A phenylalanine sits on an exposed strand of the adapter protein MecA 1/2 from Alteribacillus, beside a hydrophobic patch that extends to a neighboring helix. The starting design, a 65-residue minibinder, pairs its fourth strand with that strand and lays its helix across the patch.

Target: MEMYTWPEDRLQVYLDTQELKRYGLDPRNGLVHRERAEAFFVSLLWMASNHFQVQENAQLDVEFNEGEAGDIFLLVHFYDEHGNQMPLFCETSQNEEVLLFRFATKENLGAFALRAAEYDLKGGTLLYWYPYDYLLFTCSEMTQQYLLTALLEEYGEKTYIDPGCVQKRGKVINVRSALQYLASPE

Starting binder: MILAEEELEGGIRLTVYYDPEDKRYRISLRSDNGRKVTVIIPEDISPPLLPLALFFMMVFIRNRR

The two are predicted to dock like this:
Amino acid sequence: MEMYTWPEDRLQVYLDTQELKRYGLDPRNGLVHRERAEAFFVSLLWMASNHFQVQENAQLDVEFNEGEAGDIFLLVHFYDEHGNQMPLFCETSQNEEVLLFRFATKENLGAFALRAAEYDLKGGTLLYWYPYDYLLFTCSEMTQQYLLTALLEEYGEKTYIDPGCVQKRGKVINVRSALQYLASPE
Amino acid sequence: MILAEEELEGGIRLTVYYDPEDKRYRISLRSDNGRKVTVIIPEDISPPLLPLALFFMMVFIRNRR
């Protein structure tokens, strides 16, 4: 089980099928061992609540998202009893901002890459997670941040999915040279 | 659009709502003490995962005093 912070004080939780089965959960058969599943969910809730300043009577919203292999990822929100969103407990050690964009079609990705090549933009990490292609840029890769962001917004869609989830679940195609790779006529 | 509202054992109220814009179900449990859990799931979720999501929300509502 992996937990990632997400914009707007959400917590992303990733569960692969091996972890699900270990705790009595089967994507094909549901609850296989009720007592193990209960213990697992109690532990999950306890760990998730430690990422927030949770008070008694908190309200919980959970988005379930299913992967292709039967793995799941959750977006977890806690709210106080009045419905106000509780912030994630954050230390000041968050040190790297990233841009993650997805592209609906390979045509859009290709068009972006051609425009980026006209401006000699370089870098980025290219990932594929069905059905989208993703481009990830770190702060150190954003030497022309306004131009890069404008082009990304013209051809793709900013996404708030945790980059760690895309990297683990998807296929990494190119690391830190995606724009150079996409500009190659192969 | 509200699809179901039922009162369950122990003063727990179930509401099932479908959001046609997002194509998602929102399933909520509210207890007598004011605690609430909502699960948001896509309309095309694999059938075995629905009972799992419901079990998860029951664990939350039952194990908080």

Nothing here is measured; all structures and binding effects are a model's predictions. Each mutant alters the current lead, the best binder so far.

## Mutant 1

Do arginine in place of Lys36 and isoleucine in place of Val37 compromise binding relative to the starting design?

Prediction: No, they improve it. On the pairing strand, Arg36 keeps lysine's contacts and adds a salt bridge to target Asp61, plus hydrogen bonds to Gln59 and the Leu60 backbone. Ile37 reaches target Val62 as well as Leu60. Either could contribute, and both carry forward.

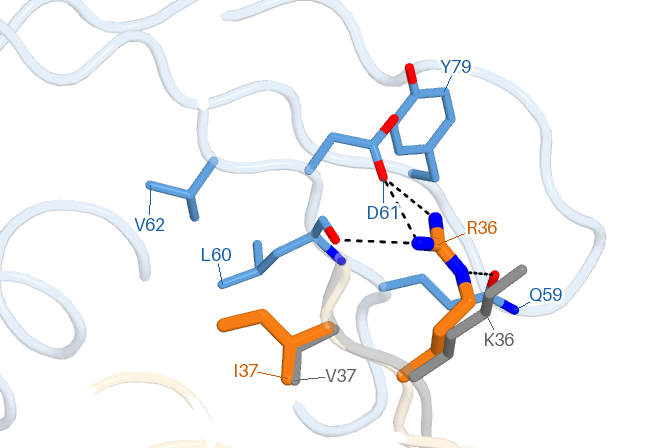
Arginine in place of Lys36 and isoleucine in place of Val37 (old gray, new orange), with target Gln59 through Val62 in blue. These views use one predicted model apiece and draw its polar contacts as dashes; the discussion ignores those that don't recur across predictions.

## Mutant 2

Should tryptophan in place of Arg30 and leucine in place of Phe60 go into affinity maturation?

Prediction: No; they seem to undermine binding. On the binder's helix, leucine keeps target Leu45 but loses target Leu60, perhaps for lack of reach. Position 30, on the third strand, only grazes target Gln59 either way.

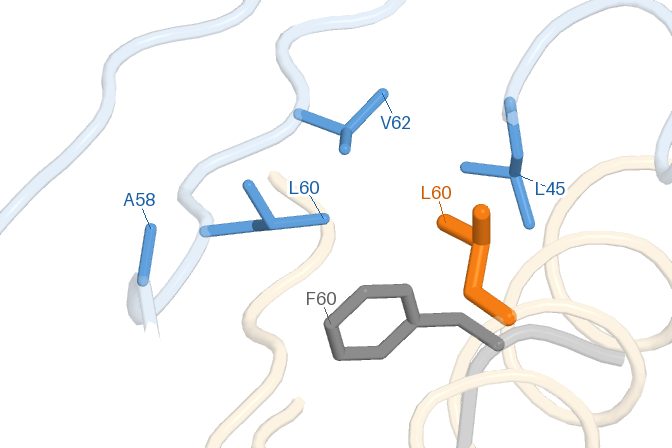
Leucine in place of Phe60, with target Leu45 and Leu60.

## Mutant 3

With phenylalanine in place of Ile41, glutamine in place of Ser46 and tyrosine in place of Phe56, is the binder a weaker or stronger partner?

Prediction: Weaker, it appears. The binder shifts: helix position 56 leaves target Phe41, Leu45, Val62 and Phe64, loop position 46 loses its hydrogen bonds to target Glu66, and strand position 41 trades target Phe64 for Pro27. Tyrosine's hydroxyl may suit the oily patch poorly, though its effect is not isolated.

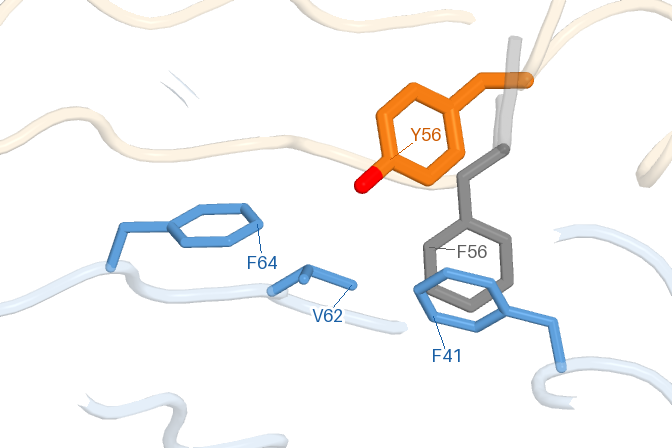
Tyrosine in place of Phe56, with target Phe41, Val62 and Phe64 and the old binder overlaid on the new pose.

## Mutant 4

Does isoleucine in place of Leu52 compromise binding relative to the current lead?

Prediction: No, it is an improvement, and carries forward. This helix residue keeps target Leu25 and exchanges Phe41 for Gly30. Branching nearer the backbone may fit that target loop better.

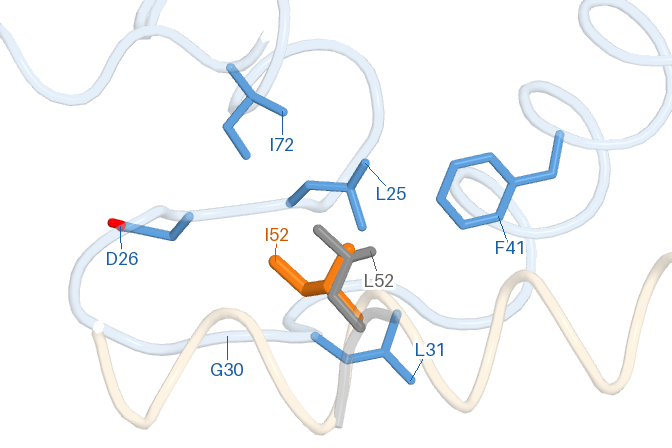
Isoleucine in place of Leu52, with target Leu25, Gly30 and Phe41.

## Mutant 5

Should proline in place of Ser46 and asparagine in place of Arg65 advance?

Prediction: No; binding seems to suffer. Proline rests against target Glu66 but, lacking serine's hydroxyl and backbone NH, loses the hydrogen bonds to it. That is a plausible cause, since the binder's terminal Asn65 merely brushes target Glu56.

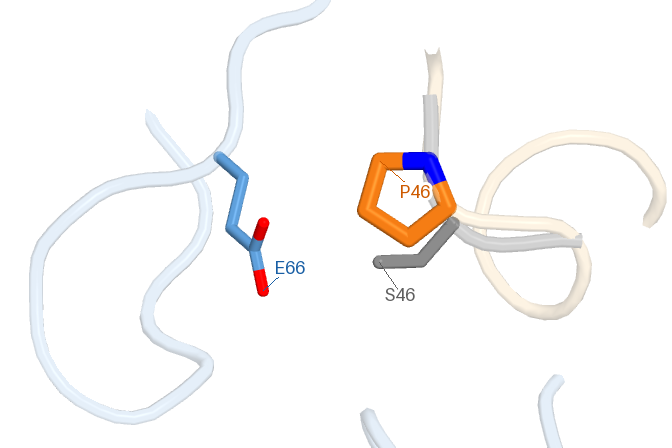
Proline in place of Ser46, with target Glu66.

## Mutant 6

Does proline in place of Arg64 make a weaker or stronger partner?

Prediction: Apparently neither. Both residues, in the binder's tail, hardly reach target Glu56, so little seems at stake. Arg64 stays.

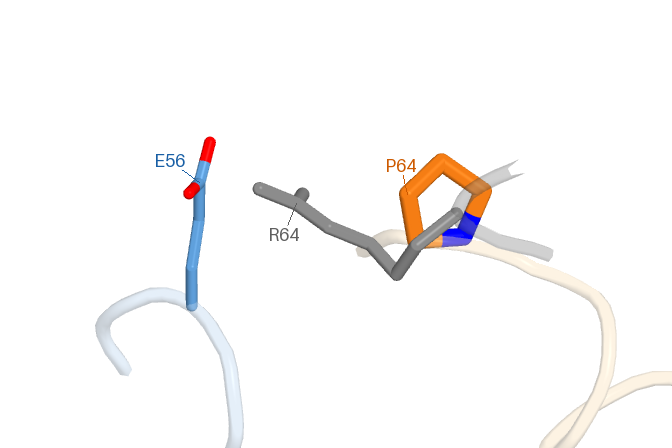
Proline in place of Arg64, with target Glu56.

## Mutant 7

Does valine in place of Arg36 compromise binding?

Prediction: Yes, it does. Valine preserves strand pairing and packing against target Gln59, but forfeits the Asp61 salt bridge and both side-chain hydrogen bonds. This lone mutation suggests that arginine's long, charged side chain matters.

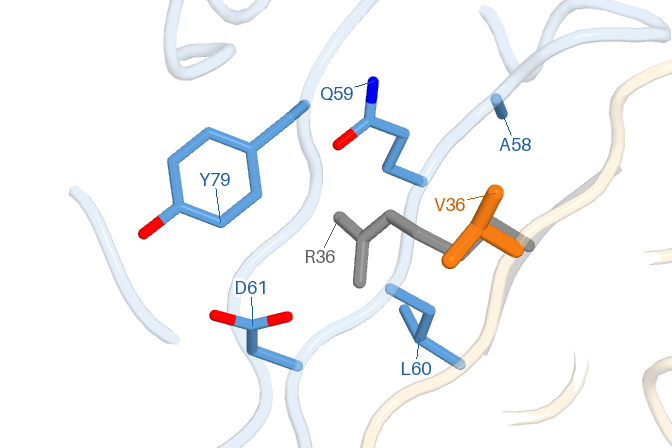
Valine in place of Arg36, with target Gln59, Leu60 and Asp61.

## Mutant 8

Should glutamate in place of Ser46, leucine in place of Phe55 and methionine in place of Phe60 enter affinity maturation?

Prediction: No; they seem to undermine binding severely. Glu46 replaces hydrogen bonds to target Glu66 with a nearby like charge. Binder Leu55 loses target Arg34, and Met60 loses target Leu60. Repulsion and thinner packing may add up.

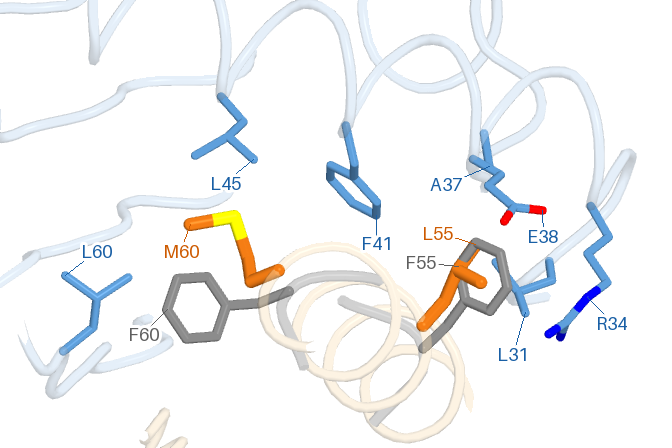
Leucine in place of Phe55 and methionine in place of Phe60, with target Arg34, Leu45 and Leu60.

## Mutant 9

Is the binder with serine in place of Thr38 a weaker or stronger partner?

Prediction: Neither, it seems. This strand position bonds to target Leu60 and Val62 through its backbone, which serine does too. Threonine's methyl looks dispensable, but Thr38 stays.

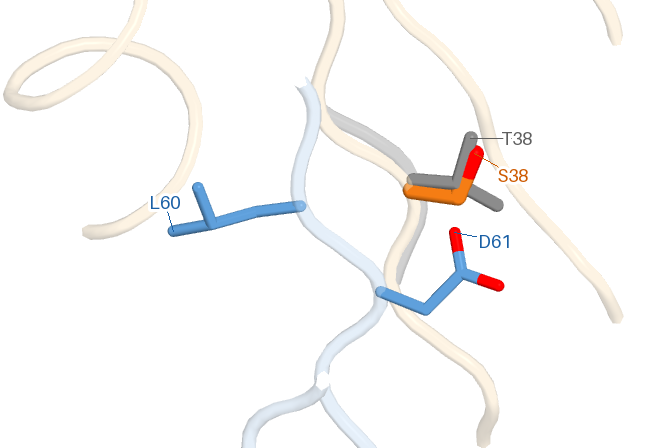
Serine in place of Thr38, with target Leu60 and Asp61.

## Mutant 10

Do arginine in place of Ser31, glycine in place of Pro48 and tyrosine in place of Phe60 compromise binding?

Prediction: No, they improve on the current lead, and all carry forward. Early in the helix, Gly48 replaces proline's packing with backbone hydrogen bonds to target Pro27 and Arg28, plausibly helped by its free NH. Tyr60 retains target Leu45 and Leu60 while adding a hydrogen bond to the Ala58 backbone. Arg31 makes no lasting contact. The credit cannot be divided.

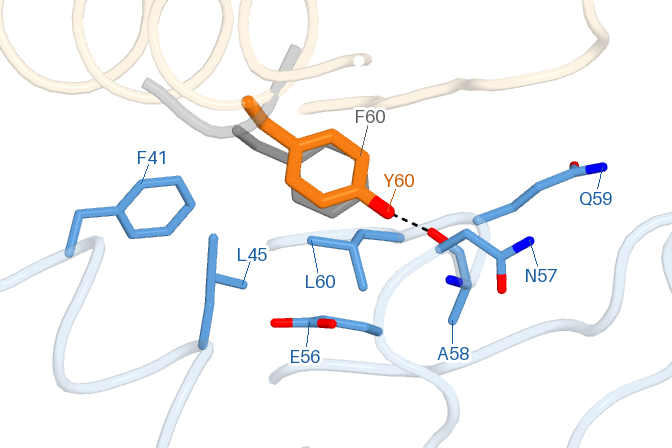
Tyrosine in place of Phe60, with target Leu45, Ala58 and Leu60.

## Mutant 11

Should tyrosine in place of Arg35, valine in place of Arg36 and tyrosine in place of Phe55 advance?

Prediction: No; binding seems far weaker. Val36 again gives up the salt bridge to target Asp61 and two hydrogen bonds, probably part of the cost. Tyr35 settles against target Asn57 and Tyr55 hydrogen-bonds to target Glu38, so the contacts do not fully explain so large a drop.

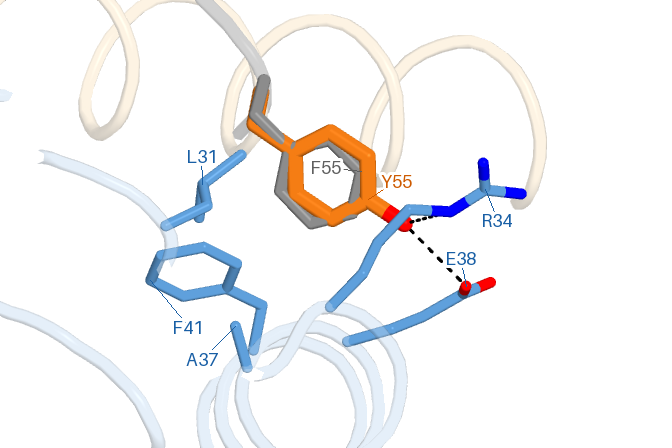
Tyrosine in place of Phe55, with target Leu31, Arg34 and Glu38.

## Mutant 12

Does isoleucine in place of Tyr60 make a weaker or stronger partner?

Prediction: Weaker, it appears. Isoleucine holds target Leu45 but loses Leu60 and the Ala58 hydrogen bond. Like leucine and methionine here, it seems unable to span what a ring covers.

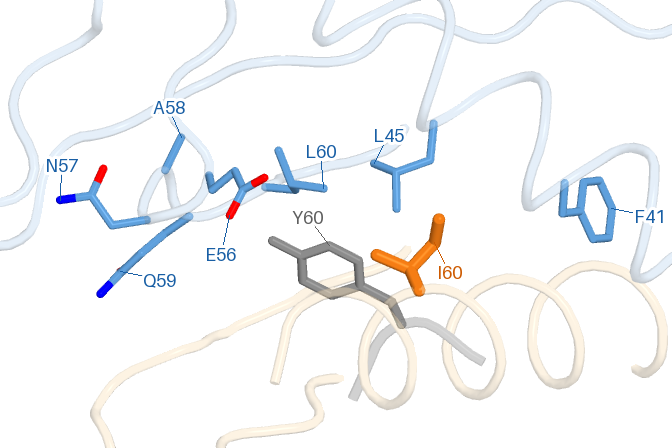
Isoleucine in place of Tyr60, with target Leu45, Ala58 and Leu60.

## Mutant 13

Do leucine in place of Ile45 and leucine in place of Ile52 compromise binding?

Prediction: Yes, they do. Position 52 loses target Gly30 and Leu31, and two nearby backbone bonds to that loop disappear. Binder loop position 45 still only skims target Phe64 and Glu66. Together with mutant 4, this points to position 52.

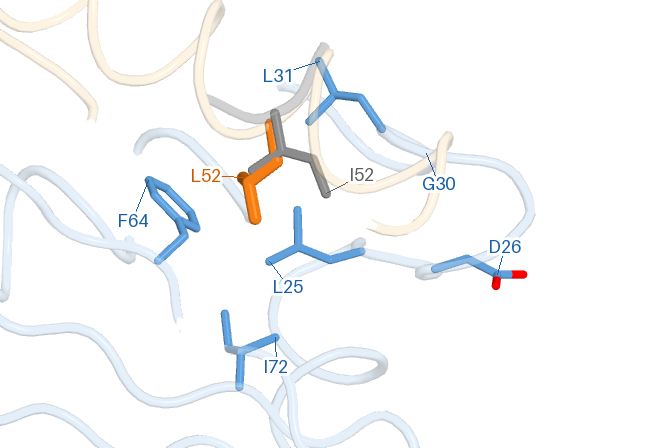
Leucine in place of Ile52, with target Leu25, Gly30 and Leu31.

## Mutant 14

Should tyrosine in place of Arg35 and leucine in place of Ile40 go into affinity maturation?

Prediction: Optional; binding seems unaffected. Leu40 loses touch with target Asp61 but maintains backbone pairing with Val62 and Phe64, which may be what counts. Tyr35 leans on target Asn57 without evident net benefit. Neither is adopted.

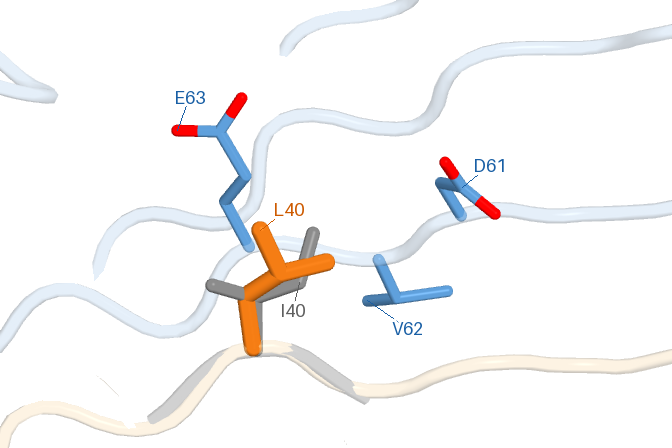
Leucine in place of Ile40, with target Asp61 through Glu63 and the old binder overlaid on the new pose.

## Mutant 15

With aspartate in place of Thr38 and leucine in place of Ala53, is the binder a weaker or stronger partner?

Prediction: Much weaker, it appears. Asp38 keeps its backbone bonds but brings negative charge beside target Asp61. Helix residue Leu53 still meets target Phe64 and may crowd it, while binder Arg24 loses target Glu63 and Asn65. Either mutation could be responsible.

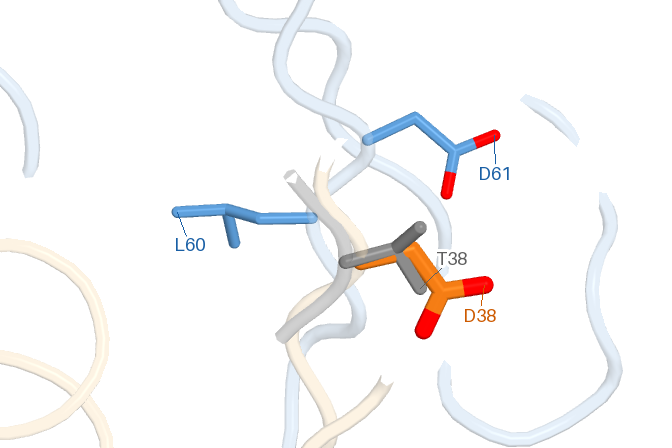
Aspartate in place of Thr38, with target Leu60 and Asp61.

## What the target wants

Mutant 10, which inherits the mutations of mutants 1 and 4, is the best design. It is predicted to bind far better than the start, through a confidently modelled interface.

Final binder: MILAEEELEGGIRLTVYYDPEDKRYRISLRRDNGRRITVIIPEDISPGLLPIALFFMMVYIRNRR

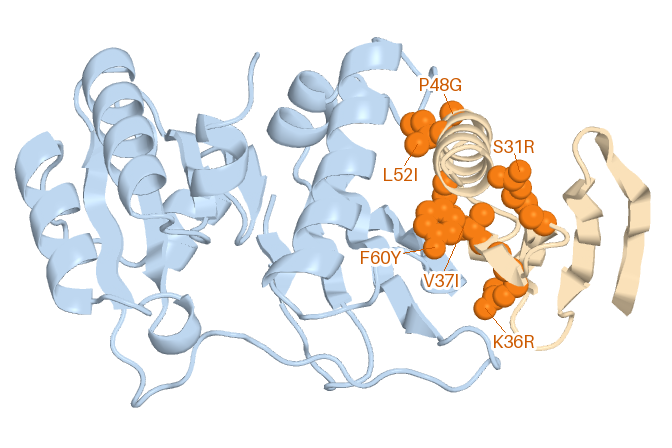
The final complex, with the target pale blue, the binder pale orange and side chains changed from the start as orange spheres.

The predictions favor backbone pairing from binder positions 36, 38 and 40 to target Leu60, Val62 and Phe64, with arginine at 36 reaching target Asp61. Position 38 accepts threonine or serine, and 40 apparently tolerates leucine.

On the binder's helix, they favor isoleucine at 52 and an aromatic ring at 60, with Tyr60 and Gly48 in the best combination. Binder Phe55 and Phe56 supply hydrophobic packing, and Ser46 hydrogen-bonds to target Glu66.

They disfavor valine at 36 and aliphatic residues at 60. On evidence from combined mutations only, they also discourage replacing Ser46, Phe55 or Phe56, enlarging Ala53, or placing acidic side chains beside target Asp61 and Glu66.